# Side-chain substitutions in a minibinder against cytochrome c

The target is cytochrome c from a Gammaproteobacteria bacterium.

Target sequence: MKKIPVLVVLILPFIASCSQSESINKNINNRWYTQNQVDEGKKIFVNNCAECHGKSGEGITADWRKKQKDGSYPPPPLDNSAHAWHHPLKLLKLTVNVGGTQIGGKMPAFKDKLSNQQIESAVAYFQNFWNDDIYSRWKKRGGLK

Starting binder sequence: MEKEIKEFAKYLKENSEEAYKKFIKYYYSAKDEYIRDIAERFAEAYKKNGKLTKDLSLFLILL

Predicted structure:
Amino acid sequence: MKKIPVLVVLILPFIASCSQSESINKNINNRWYTQNQVDEGKKIFVNNCAECHGKSGEGITADWRKKQKDGSYPPPPLDNSAHAWHHPLKLLKLTVNVGGTQIGGKMPAFKDKLSNQQIESAVAYFQNFWNDDIYSRWKKRGGLK
Amino acid sequence: MEKEIKEFAKYLKENSEEAYKKFIKYYYSAKDEYIRDIAERFAEAYKKNGKLTKDLSLFLILL
């Protein structure tokens, strides 16, 4: 620990030690995920997702709906501009877990590389690209079901 | 093509009404070719493997 365990003193206070932990574990802006999940998800996203989906989820091609020469579709954007926000959290996590190769896509499965917790954090990170209007519409469409 | 789609639809109806309804919606009521083509890829996976995996069935239900 740092040389000053102020929070050690705050542990003595009723839940005061939790003030620091609560700030990073609190749900952000009335969303399902916490700042801690976004921070951890950034590391996972940069290392595993950004090469194909863009550093800000913007995609890597001009037209993600147009088949490539080999018949596959390019990686879609994960931000407001495409269809990721049409899908519930369960499907977003399932897609990262098992990938898309069973239906002719190029996205690899991550189930043997990332834990379920890491997958959830990566999803939290890219959902943080969505503005509040898009997130609210996602939730109203049953995104958390 | 059409025969494959009908065979897959029959398979879904016999095994999961929920997946069947999603497939019918995505294949027959698609707004654009991209969405319809994605639905067709589920039928192609079924034809290739003789079954739809639990993961793909769940994918279809969650769409």

All structures and binding outcomes here are computed predictions, with no affinity measurements behind them.

## 1. Y34W+F42K+L58I+L63D

Y34W+F42K+L58I+L63D is predicted to diminish binding sharply relative to the starting design, which serves as the reference. In the reference, binder Y34 on helix 3 lies against target W64, R65 and Y73, while F42 meets target I103, L58 meets target L94, and L63 grazes target H87 and L91. The candidate cannot be placed reliably. Introducing charges beside hydrophobic target residues may be costly, but no substitution is isolated.

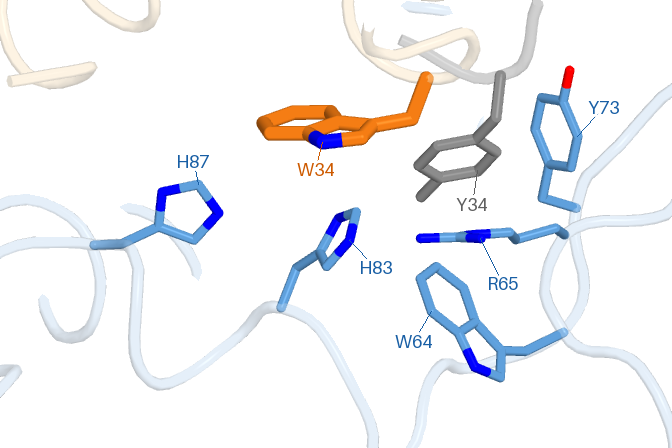
Y34W near target W64, R65 and Y73, with the candidate laid onto the earlier pose (old side chain gray, new one orange, target residues blue). Dashes in these pictures mark polar contacts in a single prediction; the text goes by what most predictions agree on, which may be fewer bonds.

## 2. Y34F+D55W+F59Y

With Y34F+D55W+F59Y, the modelled interface deteriorates severely, and no dependable pose emerges. On binder helix 4, reference F59 rests against target L91, L94, T95 and V98, and D55 adjoins target V98. Tyrosine would bring a hydroxyl to this largely nonpolar helical surface, and tryptophan considerable bulk. The hydroxyl lost at position 34 could also matter.

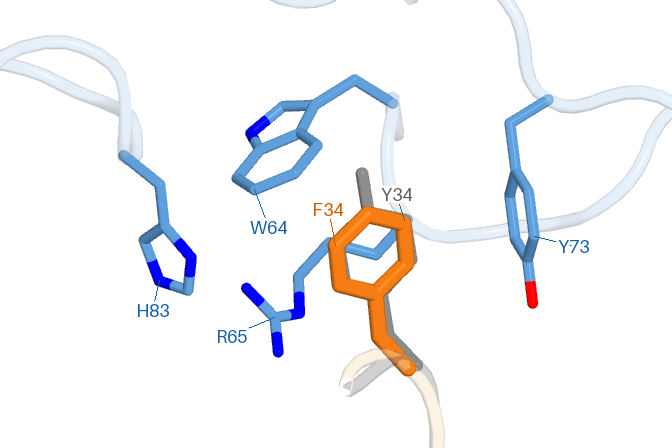
Y34F beside target W64, R65, Y73 and H83.

## 3. Y34R+I35L+D37F+I38Y

Y34R+I35L+D37F+I38Y is predicted to diminish binding. The binder shifts: R34 moves to target H83, H86 and H87, hydrogen bonding to the last, while F37 occupies the former tyrosine site at target W64, R65 and Y73. Binder Y38 reaches target H83, H87 and I103, and L35 makes no lasting contact.

Phenylalanine cannot reproduce D37's salt bridge to target K67 or its hydrogen bond to target Y73, and binder D32 loses its salt bridge to target R65. The new interactions, including a bridge from binder E44 to target K67, apparently do not compensate.

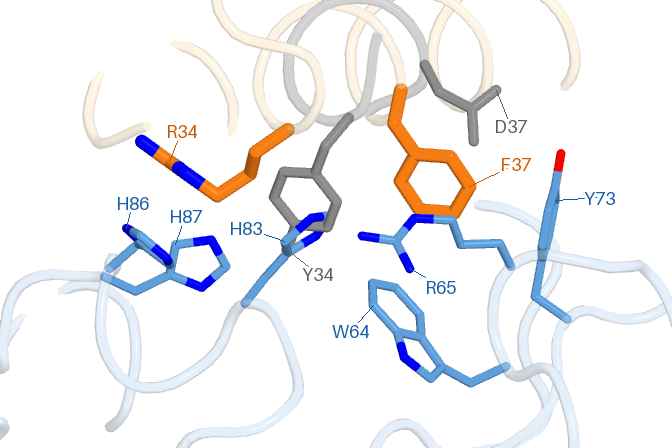
Y34R and D37F near target W64, Y73 and H87, with the old binder laid onto the new pose.

## 4. Y34R+F42K+F59Y+L62V

For Y34R+F42K+F59Y+L62V, the prediction is a steep loss of binding. Two aromatic contacts on binder helix 3 give way to positive charges, and position 59 gains a hydroxyl. Valine also shortens L62, which lies along target K90 and L91 in the reference. With both contacting helices altered and no reliable placement, the causes cannot be separated.

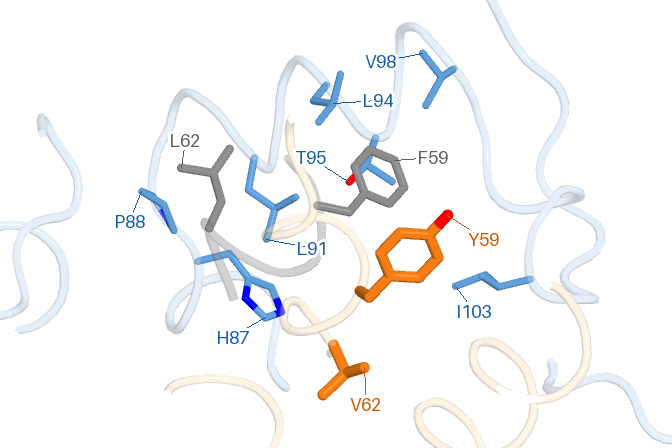
F59Y and L62V near target P88, L91 and L94, with the candidate laid onto the earlier pose.

## 5. R41F+L56A+L58V+F59Y

The modelled interface deteriorates drastically under R41F+L56A+L58V+F59Y, leaving the binder's position uncertain. Phenylalanine cannot make R41's hydrogen bond to the backbone of target G71. Alanine removes most of L56, which touches target Q102 and I103, and valine shortens the reach toward target L94. Reduced nonpolar coverage is a plausible cause, although F59Y is again present.

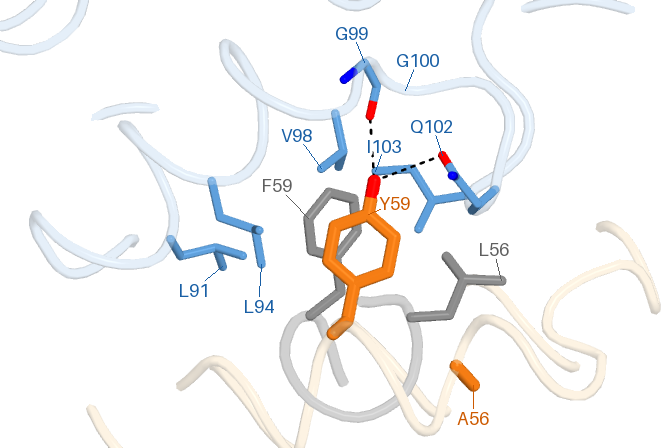
F59Y and L56A beside target L91, V98, Q102 and I103.

## 6. D32L+Y34K+F59L+L62I

D32L+Y34K+F59L+L62I is predicted to diminish binding greatly. No trustworthy complex is obtained. Leucine forfeits the salt bridge from binder D32 to target R65, and lysine puts a like charge where Y34 meets that arginine. The helix 4 substitutions preserve hydrophobicity but change shape, and their contribution is unknown.

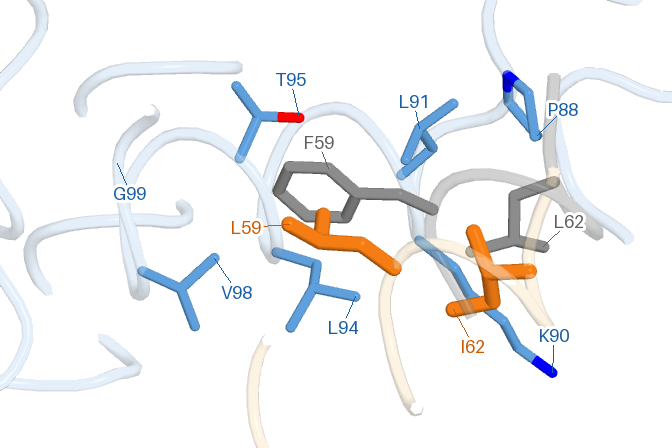
F59L and L62I beside target K90, L91, L94 and V98.

## 7. Y26F+D55E+L58E

Y26F+D55E+L58E leaves predicted binding essentially unchanged, so the reference is retained. Binder position 26 has no persistent target contact with either ring, and E55 keeps the aspartate's contact with target V98. E58 only brushes target L94, where leucine sat closely, suggesting that this hydrophobic contact contributes little.

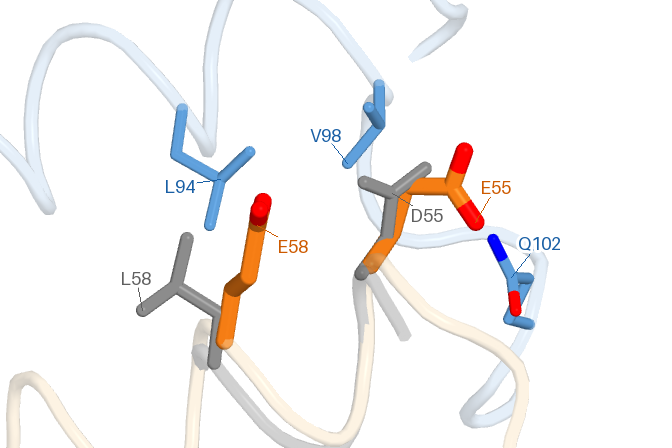
D55E and L58E near target L94, V98 and Q102.

## 8. D37P+I38M+F59K+L63R

Under D37P+I38M+F59K+L63R, the modelled interface deteriorates profoundly, with no credible pose. Proline removes D37's polar links to target K67 and Y73 and may distort helix 3, next to the altered I38 contact with target Y73. Binder K59 and R63 would bring positive charges toward target L91 and its neighbour K90. Any of these effects could contribute.

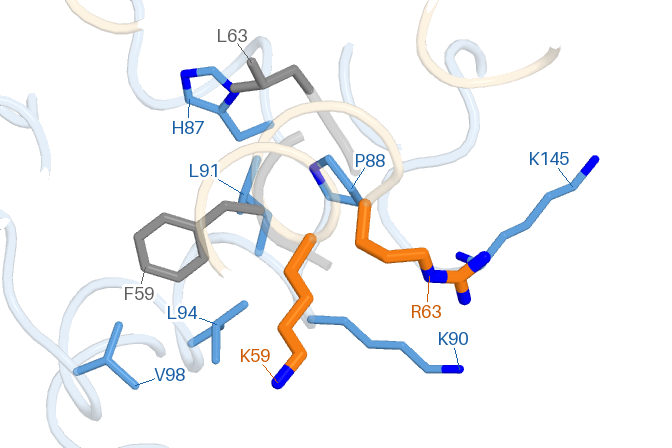
F59K and L63R near target H87, K90, L91 and L94.

## 9. F8L+T53S+F59M

F8L+T53S+F59M is predicted to boost binding, and all three substitutions enter the reference. Binder position 8, on helix 1, stays off the interface, while S53 preserves threonine's hydrogen bond to target Q102. M59 contacts target L91 and L94 but gives up the ring's contacts with T95 and V98. Flexible, nonpolar methionine may fit this surface more easily, though the contacts neither explain the gain nor assign it to one substitution.

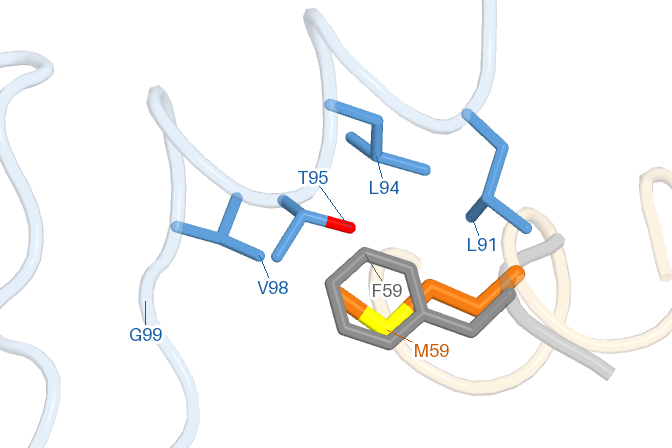
F59M beside target L91, L94, T95 and V98.

## 10. Y34I+M59I+L63D

Y34I+M59I+L63D is predicted to diminish binding substantially against the new reference. Binder I34 still touches target W64 and Y73 and adds R65, I59 retains target L91 and L94, and D63 gains a hydrogen bond to target H87.

The losses lie elsewhere on helix 3: I35 leaves target H83, I38 leaves target Y73, and D37 no longer hydrogen bonds to that tyrosine. Binder Y34 may help to seat its neighbours, although the other substitutions could be responsible.

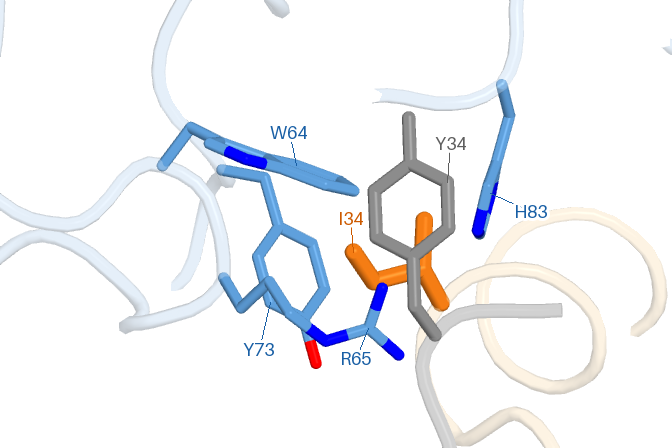
Y34I beside target W64, R65, Y73 and H83.

## 11. Y34H+I35T+A45G+L62I

With Y34H+I35T+A45G+L62I, predicted binding falls steeply and the binder cannot be positioned with confidence. Histidine offers a smaller, more polar ring to target W64 and Y73, and threonine makes the contact with target H83 less hydrophobic. Glycine may loosen helix 3 near target Q102, while isoleucine moves the branch point of the side chain facing target K90 and L91. Their individual effects are unresolved.

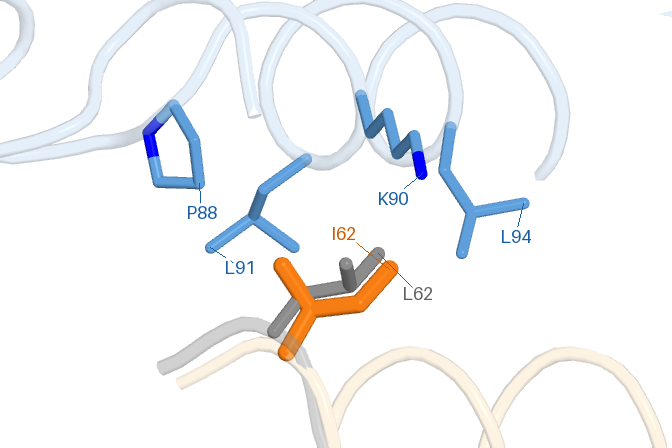
L62I beside target P88, K90, L91 and L94.

## 12. I35E+E40K+R41G+S57T

The modelled interface improves with I35E+E40K+R41G+S57T, and this candidate becomes the reference. Binder R41 had hydrogen bonded to the backbone of target G71 and G104 and leaned on Y73 and I103, but it also lay near the like charge of target K67. G41 only skims target Q102 and I103. E35 releases target H83, and positions 40 and 57 remain out of steady contact.

Binder Y34 now reaches target H83, M59 reaches V98 and L62 reaches P88, although binder I38 and S53 lose their links to target Y73 and Q102. Removing arginine's bulk and charge may let the binder settle more favorably, but R41G is not tested alone.

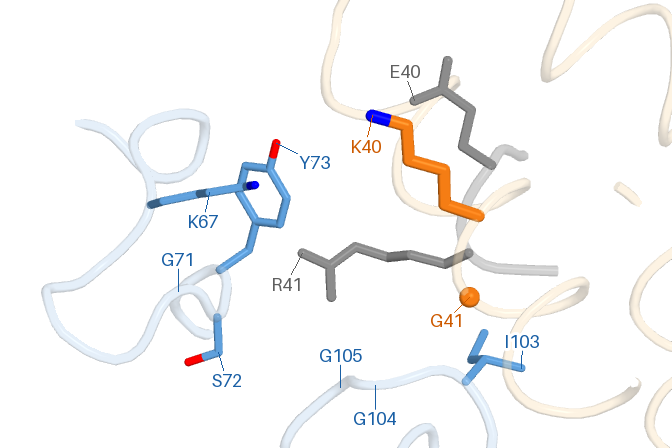
R41G and E40K near target K67, G71, Y73 and I103.

## 13. T57A+I61L+L62F+L63Q

T57A+I61L+L62F+L63Q is predicted to diminish binding. Binder positions 57 and 61 make no stable target contact before or after. F62 keeps target K90 and L91 but exchanges P88 for L94, which binder L58 ceases to touch. Polar Q63 only grazes target H87 and L91, whereas leucine rested firmly on L91. The binder's C-terminus thus appears to fit better with its two leucines.

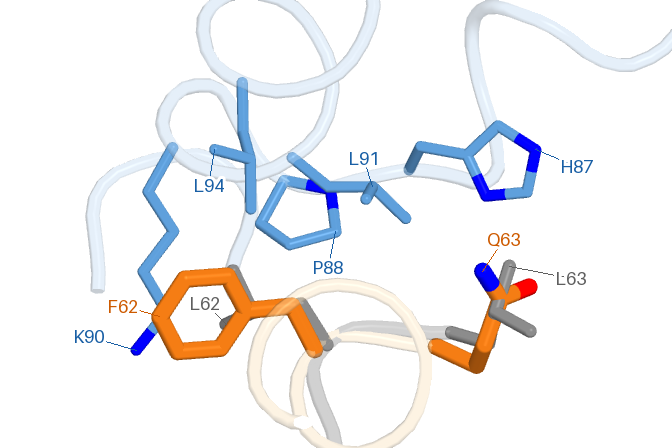
L62F and L63Q near target H87, P88, L91 and L94.

## 14. E33I+A45N+L58E+M59G

The modelled interface holds about level with E33I+A45N+L58E+M59G, which is not carried forward. Binder position 33 remains marginal to target Y73, E58 maintains contact with target L94, and N45 adds a hydrogen bond to the backbone of target Q102. G59 loses most of methionine's contact with target L91, L94 and V98. Either the new hydrogen bond offsets this loss, or filling position 59 matters less than its contacts suggest.

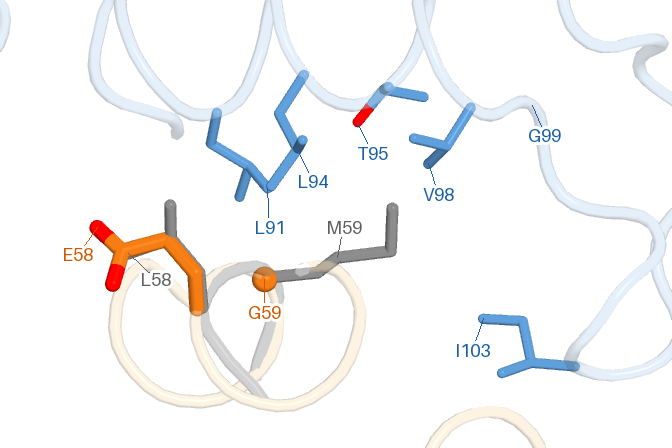
M59G and L58E near target L91, L94 and V98.

## 15. Y26T+Y34Q+D37E+G41Y

For Y26T+Y34Q+D37E+G41Y, the modelled interface deteriorates markedly and the pose shifts. Binder Q34 abandons target W64, Y73 and H83 and merely brushes H86. E37 keeps its charge yet loses target K67 and Y73. Y41 meets target I103, while T26 stays off the interface.

On helix 4, L56, M59 and L62 lose target I103, V98 and P88, respectively. Disturbing helix 3 therefore seems able to unseat the rest of the binder.

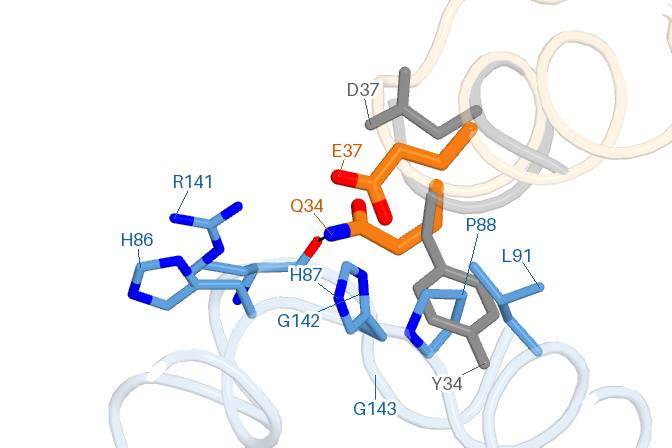
Y34Q and D37E with target H86, H87 and P88, the old binder laid onto the new pose.

## 16. D37A+G41E+F42L+L62F

A large drop in predicted binding follows D37A+G41E+F42L+L62F. Binder A37 still touches target Y73 but can form neither the hydrogen bond to it nor the salt bridge to target K67. E41 takes over that bridge, L42 retains target I103, and F62 again trades target P88 for L94. Binder D32 and E35 gain hydrogen bonds to target H83 and H86, respectively. The contacts do not readily explain so large a decline, but a bridge from another position may be a poor replacement for D37.

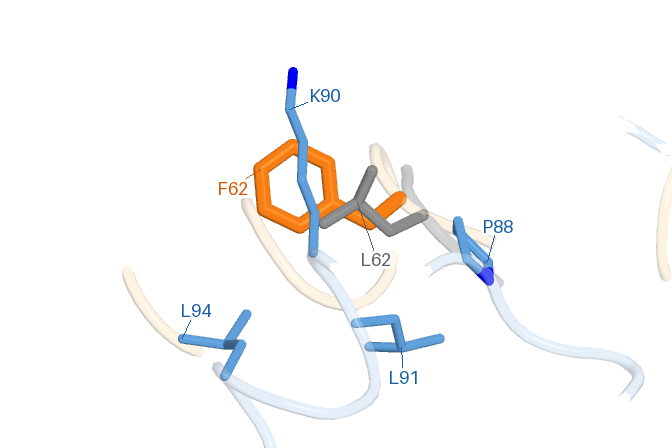
L62F beside target P88, K90, L91 and L94.

## 17. S16N+E44N+K51H

S16N+E44N+K51H makes no appreciable difference to predicted binding, and the reference stands. None of these binder positions, in two loops and helix 3, contacts the target consistently in either design. Binder Y34 loses target H83 and L63 loses target L91, suggesting that these particular contacts are dispensable.

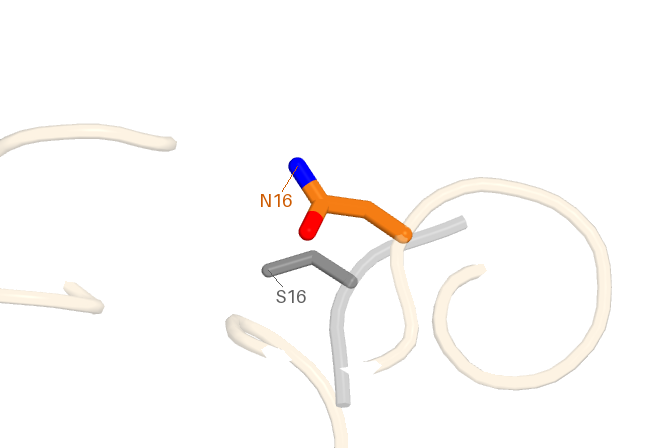
S16N, with no target residue close enough to be drawn.

## 18. Y28N+G41K+D55F+M59Y

Y28N+G41K+D55F+M59Y is predicted to diminish binding. Binder K41 touches target I103 but restores a positive charge near target K67. Y59 contacts only target L91, giving up L94 and V98, while F55 meets the same target residues as aspartate and N28 meets none. Binder L62 and L63 lose target P88 and L91. Charge repulsion and a poorly fitting tyrosine may outweigh the gains elsewhere, such as the restored hydrogen bond from binder S53 to target Q102.

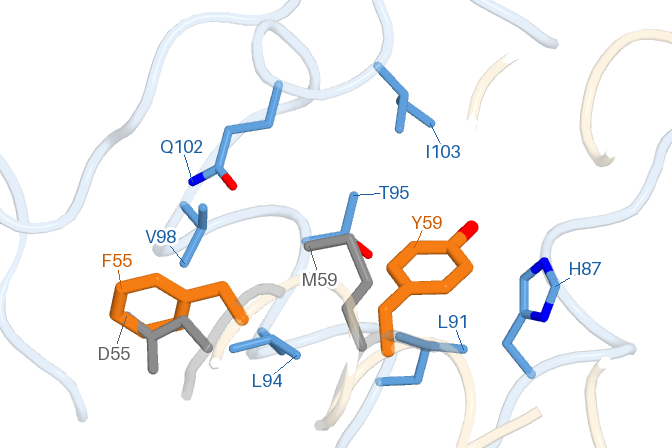
M59Y and D55F near target L91, L94 and V98.

## The final design and the target's preferences

Candidate 12 is the best design overall. It carries F8L+I35E+E40K+R41G+T53S+S57T+F59M, has a confidently modelled interface, and is predicted to bind better than the starting design.

Final binder sequence: MEKEIKELAKYLKENSEEAYKKFIKYYYSAKDEYERDIAKGFAEAYKKNGKLSKDLTLMLILL

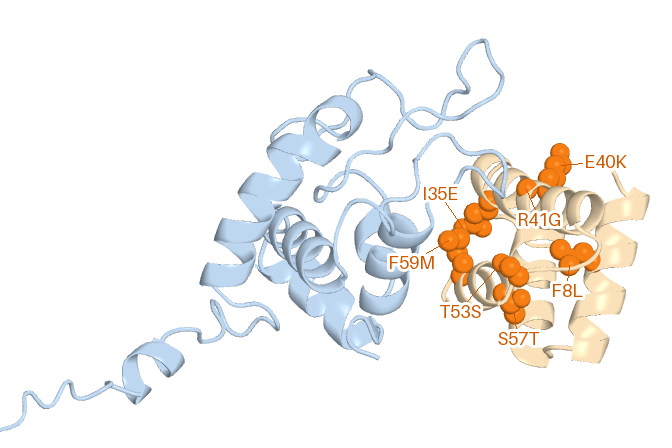
The final complex, with the target pale blue, the binder pale orange and side chains that differ from the start shown as orange spheres.

Because substitutions always come in groups, the preferences at individual positions are inferred. On binder helix 3, the predictions favor tyrosine at 34 against target W64 and Y73, and aspartate at 37 to pair with target K67 and hydrogen bond to Y73. Every candidate replacing either fares worse, even when the replacement is chemically similar. Binder F42 and L56 provide nonpolar cover for target I103. Glycine is favored at binder position 41, where candidates introducing a larger residue all decline and a positive charge sits close to target K67.

On helix 4, the predictions favor methionine at 59 against target L91, L94 and V98, and leucine at 62 against target P88, K90 and L91, followed by leucine at the terminal position 63. Glycine at 59 is tolerated in one combination, and positions 55 and 58 accept glutamate. The changes to avoid are those found only in candidates with weaker predicted binding, notably tyrosine or lysine at 59, valine, isoleucine or phenylalanine at 62, and charged or polar residues at 63.